# Changing a minibinder against a Streptomyces STAS domain-containing protein

The target is a STAS domain-containing protein from Streptomyces.

Target sequence: MDEPVTPSFGTGPHTVRLALTGDLDYDSCAELLERVRRALDDGGEVQELHLDCRELGLVDSMGLSTLLQIHRSACRDGIALHLADVGPALRRLLELTGTYEYLTTPRQYEPPAESGHGRS

Starting binder sequence: PGPKETLERVLRETEEAYREDEEAYERYLKEGGEDELIIEEFKFFIRMGKEDAKVLKKLIAALN

Modelled complex:
């Protein structure tokens, strides 16, 4: 048990989670982008962003484009995006556009193995 | 502006961003850059931008 990992975590990567509720469309996408930006700024050294889709309503083409924008922005900051609990309608949209694996598989940002006490 | 015009704007911004990344990468190489981690980072974001643009084009085509 030595690997207290560490840079700041007692227990694993620093993860921000946001629950998505309601429809994601032209009228709501700007608010989502702002919620995400604030959550990541408040989170400090975030490594993963999880968007919980269990209560998400309809996602149209604008909603998907919004998820792509979030994904790109997160990756530029070194943050892996994960969509959790994707429902059947969103899953079908992601599959039809070829984005299901792209958006649902967290990119591994391999943390350097420097954590612990030694450093890496 | 409607959904199609908004997606077209996002596509243009996406393409502009990865083209800026391509230009920055070319400058880095011309100035003698050789750090493999920096090169891999450029390549990653250029590929990401191109993949996003492909998806946006599909979404726009679906609105016609």
């Amino acid at each position: 048990m030595d690997e207290p990992v560490t840079p700041s975590f007692g227990t694993g990567p620093h993860t921000v989670r946001l629950a998505l509720t309601g429809d994601l469309d032209y009228d709501s996408c700007a608010e989502l982008l702002e919620r995400v930006r604030r959550a990541l700024d408040d989170g400090g050294e975030v490594q993963e962003l999880h968007l919980d889709c269990r209560e998400l309503g309809l996602v149209d083409s604008m909603g998907l484009s919004t998820l792509l924008q979030i994904h790109r922005s997160a990756c530029r900051d070194g943050i892996a995006l994960h969509l959790a609990d994707v429902g059947p309608a969103l899953r079908r949209l992601l599959e039809l556009t070829g984005t299901y694996e792209y958006l649902t598989t967290p990119r591994q940002y391999e943390p350097p193995a420097e954590s612990g006490h030694g450093r890496s | 502006p409607g959904p199609k015009e908004t997606l077209e704007r996002v596509l243009r911004e996406t393409e502009e961003a990865y083209r800026e990344d391509e230009e920055a990468y070319e400058r880095y190489l011309k100035e003698g850059g050789e750090d493999e981690l920096i090169i891999e980072e450029f390549k990653f974001f250029i590929r990401m931008g191109k993949e996003d643009a492909k998806v946006l084009k599909k979404l726009i085509a679906a609105l016609n």

All structures and binding effects here are computed predictions, not measurements.

1. Q: What does M48->R, in the binder's second helix, do to binding?
A: It greatly impairs predicted binding. M48 rests against target R72 and C75, whereas the arginine variant cannot be placed reliably. A positive charge beside R72 is probably repelled. The reference, meaning the best design so far, remains the starting binder.

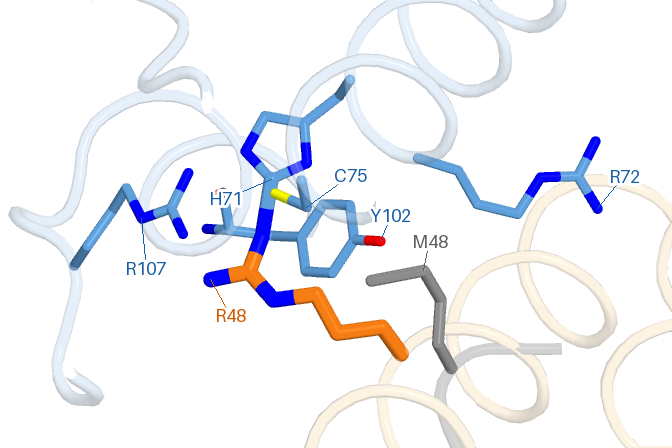
M48->R near target R72 and C75, with the old side chain gray, the new one orange and target residues blue. The close-ups each come from a single predicted structure, whose polar contacts are dashed; the text goes by what most predictions agree on, which may be fewer bonds.

2. Q: Is the D21->Y variant a poorer binder than the reference?
A: Yes, it is predicted to be poorer. D21, in the first helix, forms a salt bridge with target R76. With tyrosine the binder's placement is uncertain, plausibly because a neutral ring cannot replace that charge pair. D21 stays.

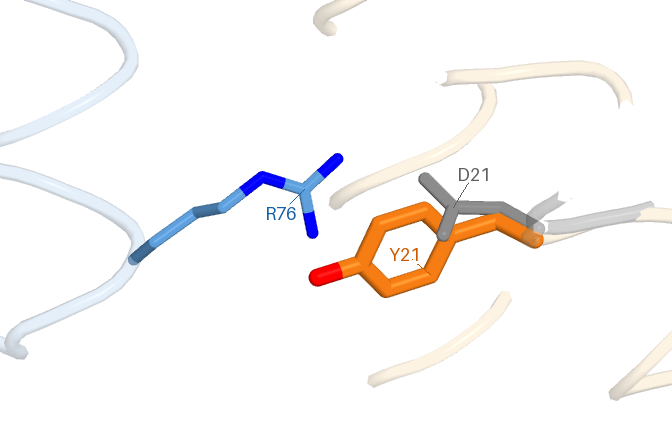
D21->Y beside target R76, with the variant laid onto the reference's pose.

3. Q: Does the M48->L variant bind less well than the reference?
A: No, about as well in the model. Leucine still touches target R72 and C75, and adds packing and a backbone hydrogen bond with Y102. Binder E40 also meets target Y109. Another nonpolar side chain seems acceptable here, but brings no clear gain, so M48 stays.

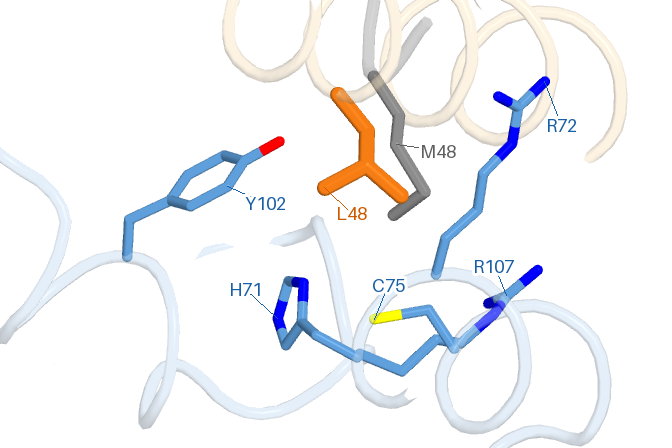
M48->L among target R72, C75 and Y102.

4. Q: Would A17->E make the design bind any differently?
A: Yes, it is predicted to bind more strongly. A17, in the first helix, has no steady partner, while glutamate forms salt bridges with target R72 and R76. Binder D52 gains a bridge to R72 as well. Matching this positive patch with negative charge likely explains the gain. E17 joins the reference.

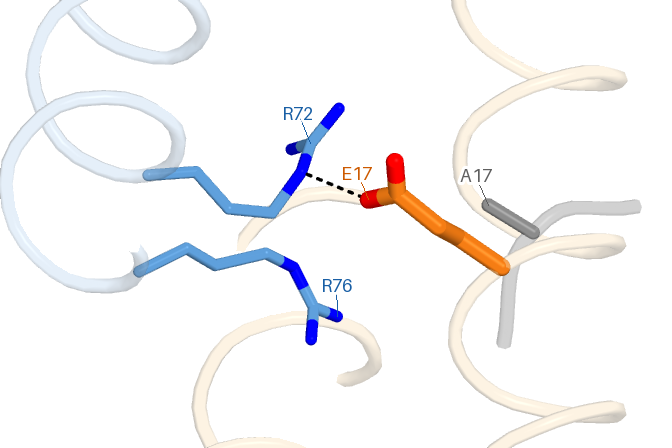
A17->E with target R72 and R76.

5. Q: What effect does T6->M have on binding?
A: It enhances predicted binding. Both residues lie against target Y26 and M62 from the first helix, so the partners alone do not explain the difference. The longer, less polar methionine may fit that hydrophobic surface more snugly. M6 is carried forward alongside E17.

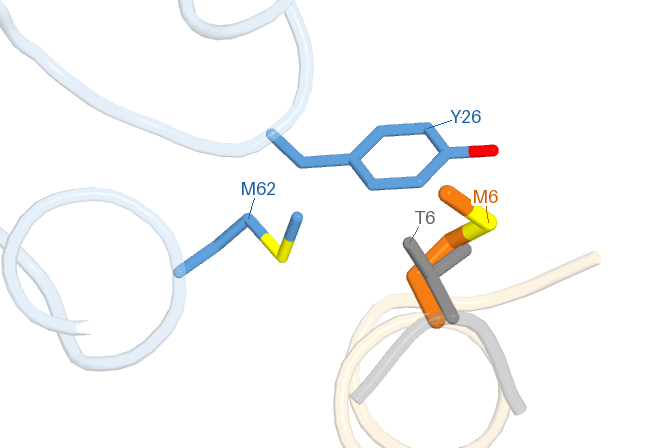
T6->M next to target Y26 and M62.

6. Q: Is the L56->R variant a poorer binder than the reference?
A: Yes, far poorer by prediction. L56, in the second helix, sits against target S65 and L68. Arginine still reaches L68 and hydrogen bonds to the side chain and backbone of S65, but binder V10 loses touch with target Q69. The new bonds probably cannot repay the cost of fitting a long, charged group here. L56 is retained.

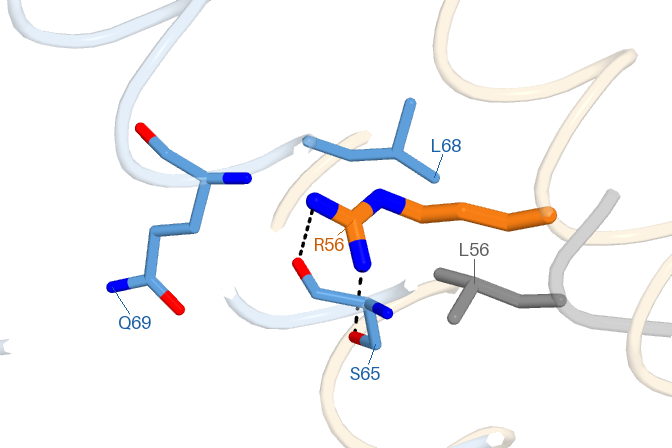
L56->R near target S65, L68 and Q69.

7. Q: Does the D52->W variant bind less well than the reference?
A: Yes, much less well in the model. D52, in the second helix, touches target L68 and Y102, hydrogen bonds to Y102 and pairs with the charge of R72. The tryptophan variant has no dependable bound arrangement. Lost polar bonds, added bulk or both could be responsible, and the change is dropped.

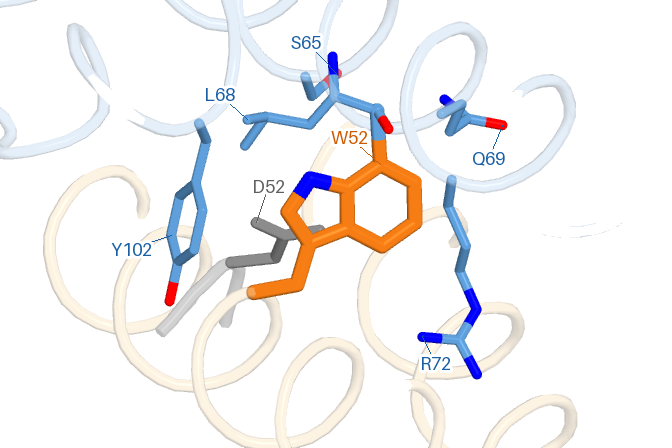
D52->W among target L68, R72 and Y102.

8. Q: Would D52->V make the design bind any differently?
A: Yes, it is expected to bind far more weakly. Valine is close to aspartate in size, yet this variant cannot be positioned with confidence either. That points to the missing bonds with target R72 and Y102 rather than bulk alone. D52 stays.

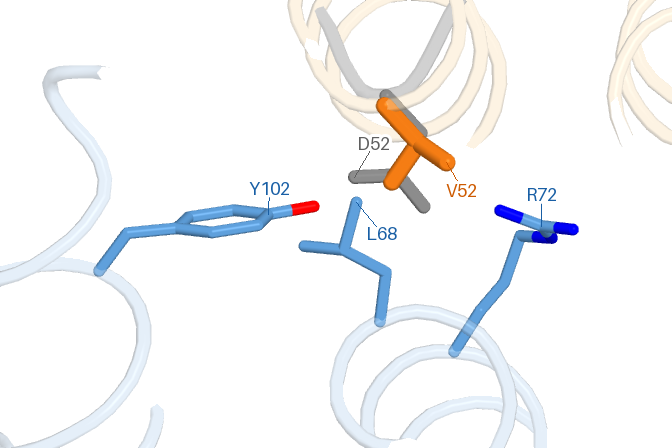
D52->V overlaid on the reference's pose, with target L68, R72 and Y102.

9. Q: What does P1->I do to binding?
A: It leaves predicted binding essentially unchanged. In the loop that begins the binder, either residue makes a backbone hydrogen bond with target Y26, which may be why the side chain matters little. The reference keeps P1.

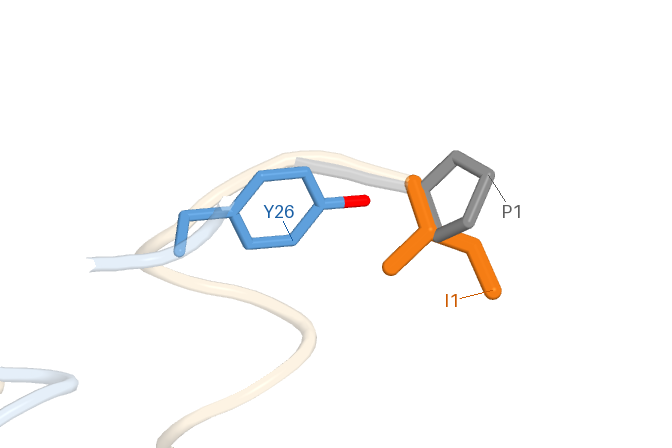
P1->I beside target Y26.

10. Q: Is the D52->L variant a poorer binder than the reference?
A: Yes, it is modelled as much poorer, with no trustworthy placement. Leucine could in principle suit target L68, but it offers neither a charge for R72 nor a hydrogen bond for Y102. Hydrophobic character appears to be no substitute, so D52 remains.

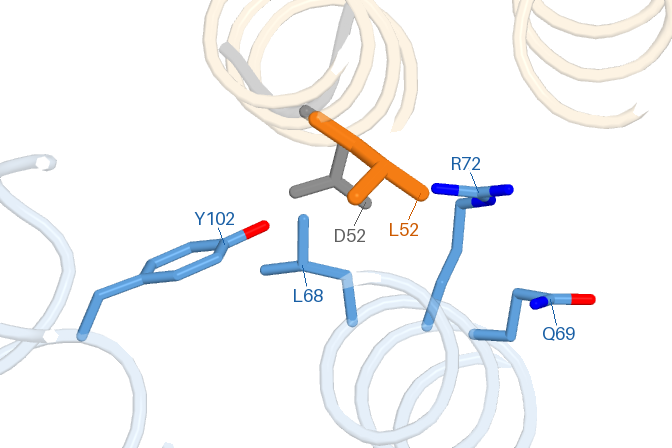
D52->L superimposed on the reference's pose, near target L68, R72 and Y102.

11. Q: Does the F45->A variant bind less well than the reference?
A: Yes, predicted binding falls sharply. The ring of F45, in the second helix, lies against target C75 and R76, while alanine holds no lasting contact. Binder L37 also loses target P112, although binder D52 gains packing with target R72. A methyl group is presumably too small to replace the ring. F45 is kept.

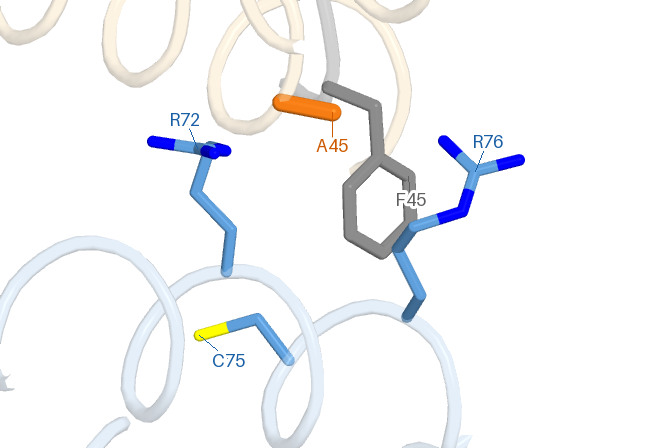
F45->A with target R72, C75 and R76.

12. Q: Would F45->W make the design bind any differently?
A: Yes, far more weakly in the model. The variant settles into no convincing arrangement, so its contacts are unknown. The site at target C75 and R76 seems to need phenylalanine's particular size and shape, beyond aromatic character alone. The change is set aside.

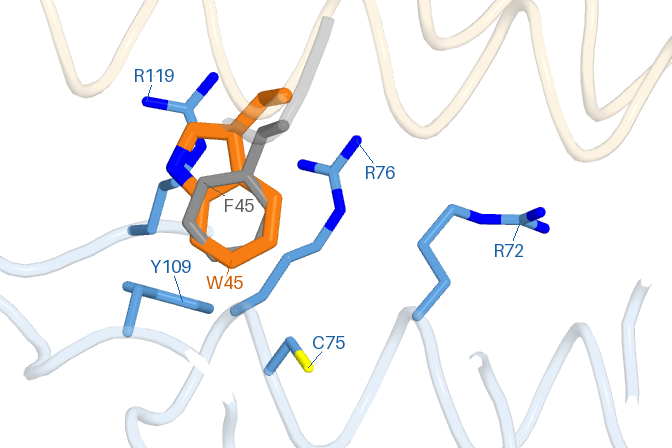
F45->W near target C75, R76 and Y109.

13. Q: How does E40->K affect binding?
A: Predicted binding stays about the same. E40, in the second helix, has no consistent target partner, and lysine only grazes target E110, P111 and P112. Binder L37 loses its contact with P112. Tolerance of a reversed charge suggests that this position is peripheral. The reference keeps E40.

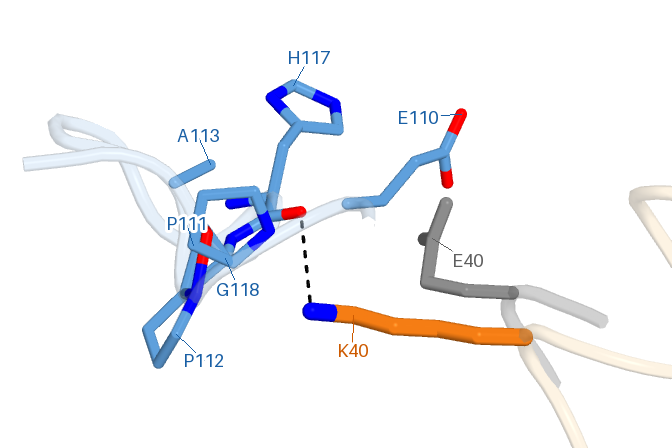
E40->K near target E110, P111 and P112.

14. Q: Is the K58->Y variant a poorer binder than the reference?
A: No, it is predicted to be roughly equivalent. K58, late in the second helix, just brushes target T97, and tyrosine leans on it more fully. That extra contact apparently adds little, and K58 stays.

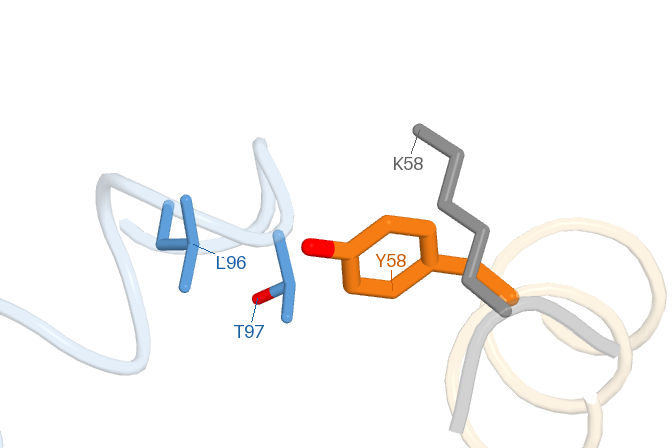
K58->Y beside target L96 and T97.

15. Q: Does the F45->Q variant bind less well than the reference?
A: Yes, computed binding is far weaker. Glutamine still touches target R76 and hydrogen bonds to the backbone of C75, but the binder shifts on the target. As with alanine and tryptophan, losing the fit of the phenyl ring is the likely cause. F45 remains.

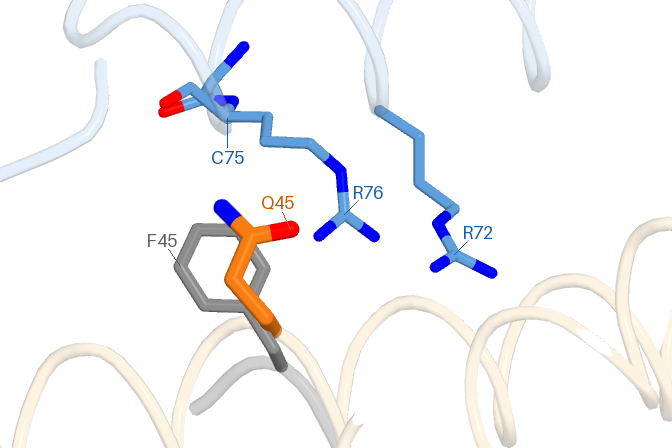
F45->Q with target R72, C75 and R76.

16. Q: Would E40->H make the design bind any differently?
A: No, essentially no differently by prediction. Histidine meets target Y109 where glutamate has no steady contact, while binder L37 parts from target P112. These effects may cancel, or both may be minor. The reference is unchanged.

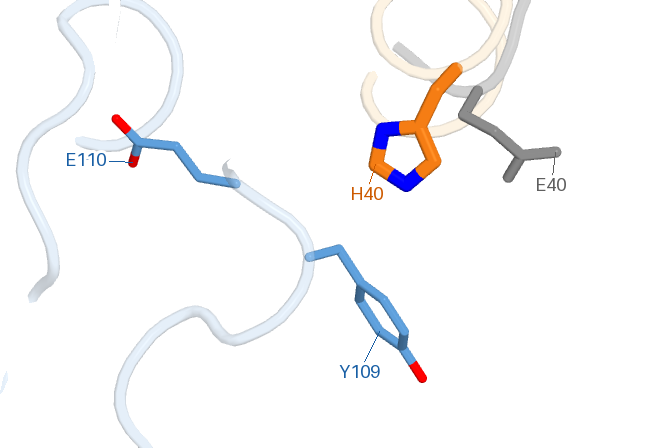
E40->H next to target Y109 and E110.

17. Q: What does P3->Y do to binding?
A: It impairs predicted binding. P3, early in the first helix, only skims target Y26. Tyrosine lies against target Y26, D60 and M62 and hydrogen bonds to D60, so the contacts do not account for the loss. Proline may help start the helix, and it is retained.

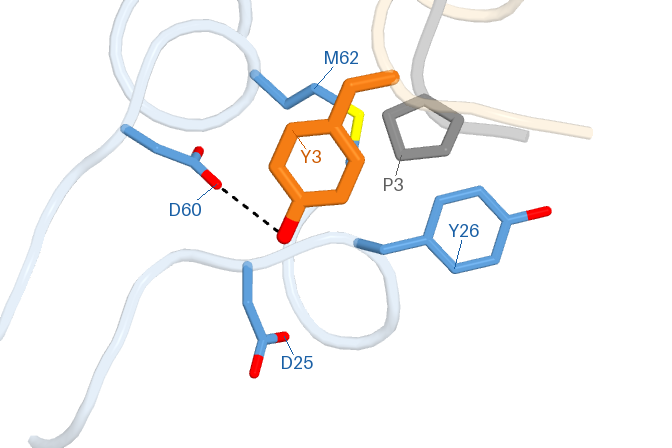
P3->Y among target Y26, D60 and M62.

18. Q: Is the E51->F variant a poorer binder than the reference?
A: No, it is predicted to be a better one. E51, in the second helix, makes no stable target contact, whereas phenylalanine settles against target T99 and Y102. Covering them with a nonpolar ring seems to outweigh the loss of contact between binder L37 and target P112. F51 joins the reference.

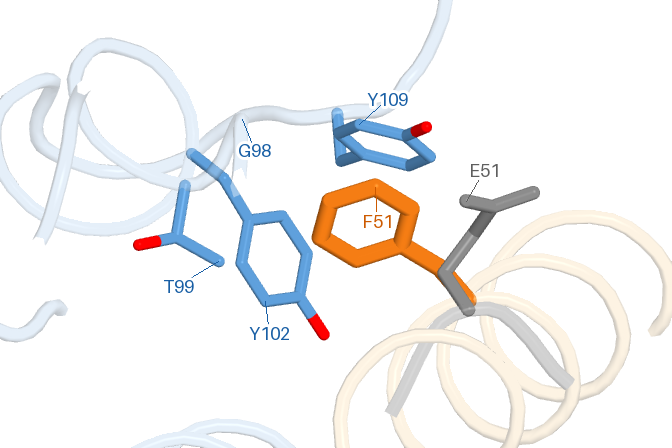
E51->F beside target T99 and Y102.

19. Q: Does the D52->E variant bind less well than the reference?
A: Yes, less well in the model. Glutamate preserves the packing with target L68 and Y102, the hydrogen bond to Y102 and the salt bridge to R72, and adds a hydrogen bond to H71. These contacts leave the loss unexplained, though the longer side chain may be strained. Keeping the charge probably makes the penalty milder than with nonpolar replacements. D52 stays.

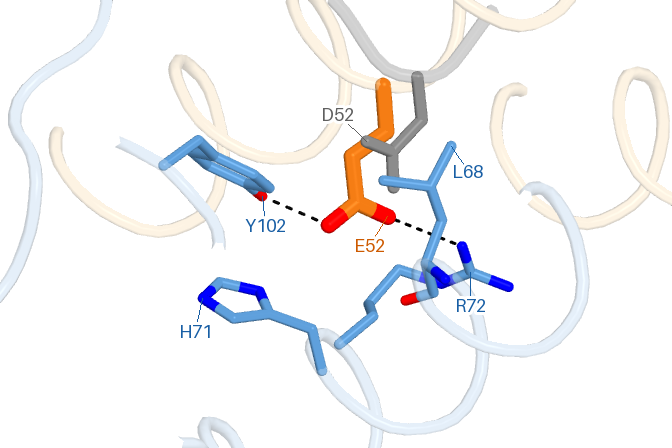
D52->E among target L68, H71, R72 and Y102.

The best design overall is T6->M + A17->E + E51->F, which is predicted to bind far better than the starting binder and has a confidently modelled interface.

Final binder sequence: PGPKEMLERVLRETEEEYREDEEAYERYLKEGGEDELIIEEFKFFIRMGKFDAKVLKKLIAALN

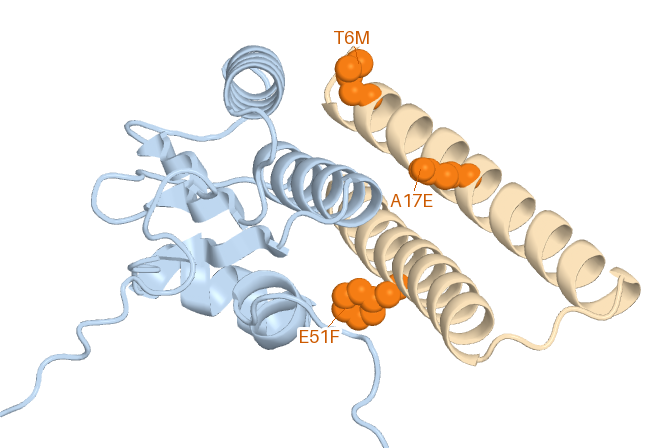
The whole final complex, with the target pale blue, the binder pale orange and the side chains from T6->M + A17->E + E51->F as orange spheres.

Against this target, the predictions favor acidic side chains facing its R72 and R76. Binder E17 pairs with both, D21 with R76, and D52 with R72 while also hydrogen bonding to target Y102. Position 52 is exacting, and even glutamate falls short of aspartate.

Around these charges, they favor well-fitted nonpolar side chains: binder M6 on target Y26 and M62, binder F45 on target C75 and R76, binder F51 on target T99 and Y102, and binder L56 on target S65 and L68. Position 48 accepts methionine or leucine. Binder L7, V10, F44, R47, V55 and L59 also line the modelled interface, but their preferences are untested.

The predictions argue against arginine at binder positions 48 and 56, tyrosine at 3 and 21, nonpolar residues at 52, and a smaller, larger or polar substitute for F45. The changes tried at 1, 40 and 58 make little difference. Added contacts alone do not ensure stronger predicted binding, and the favored side chains are those that match the local charge and shape of the target.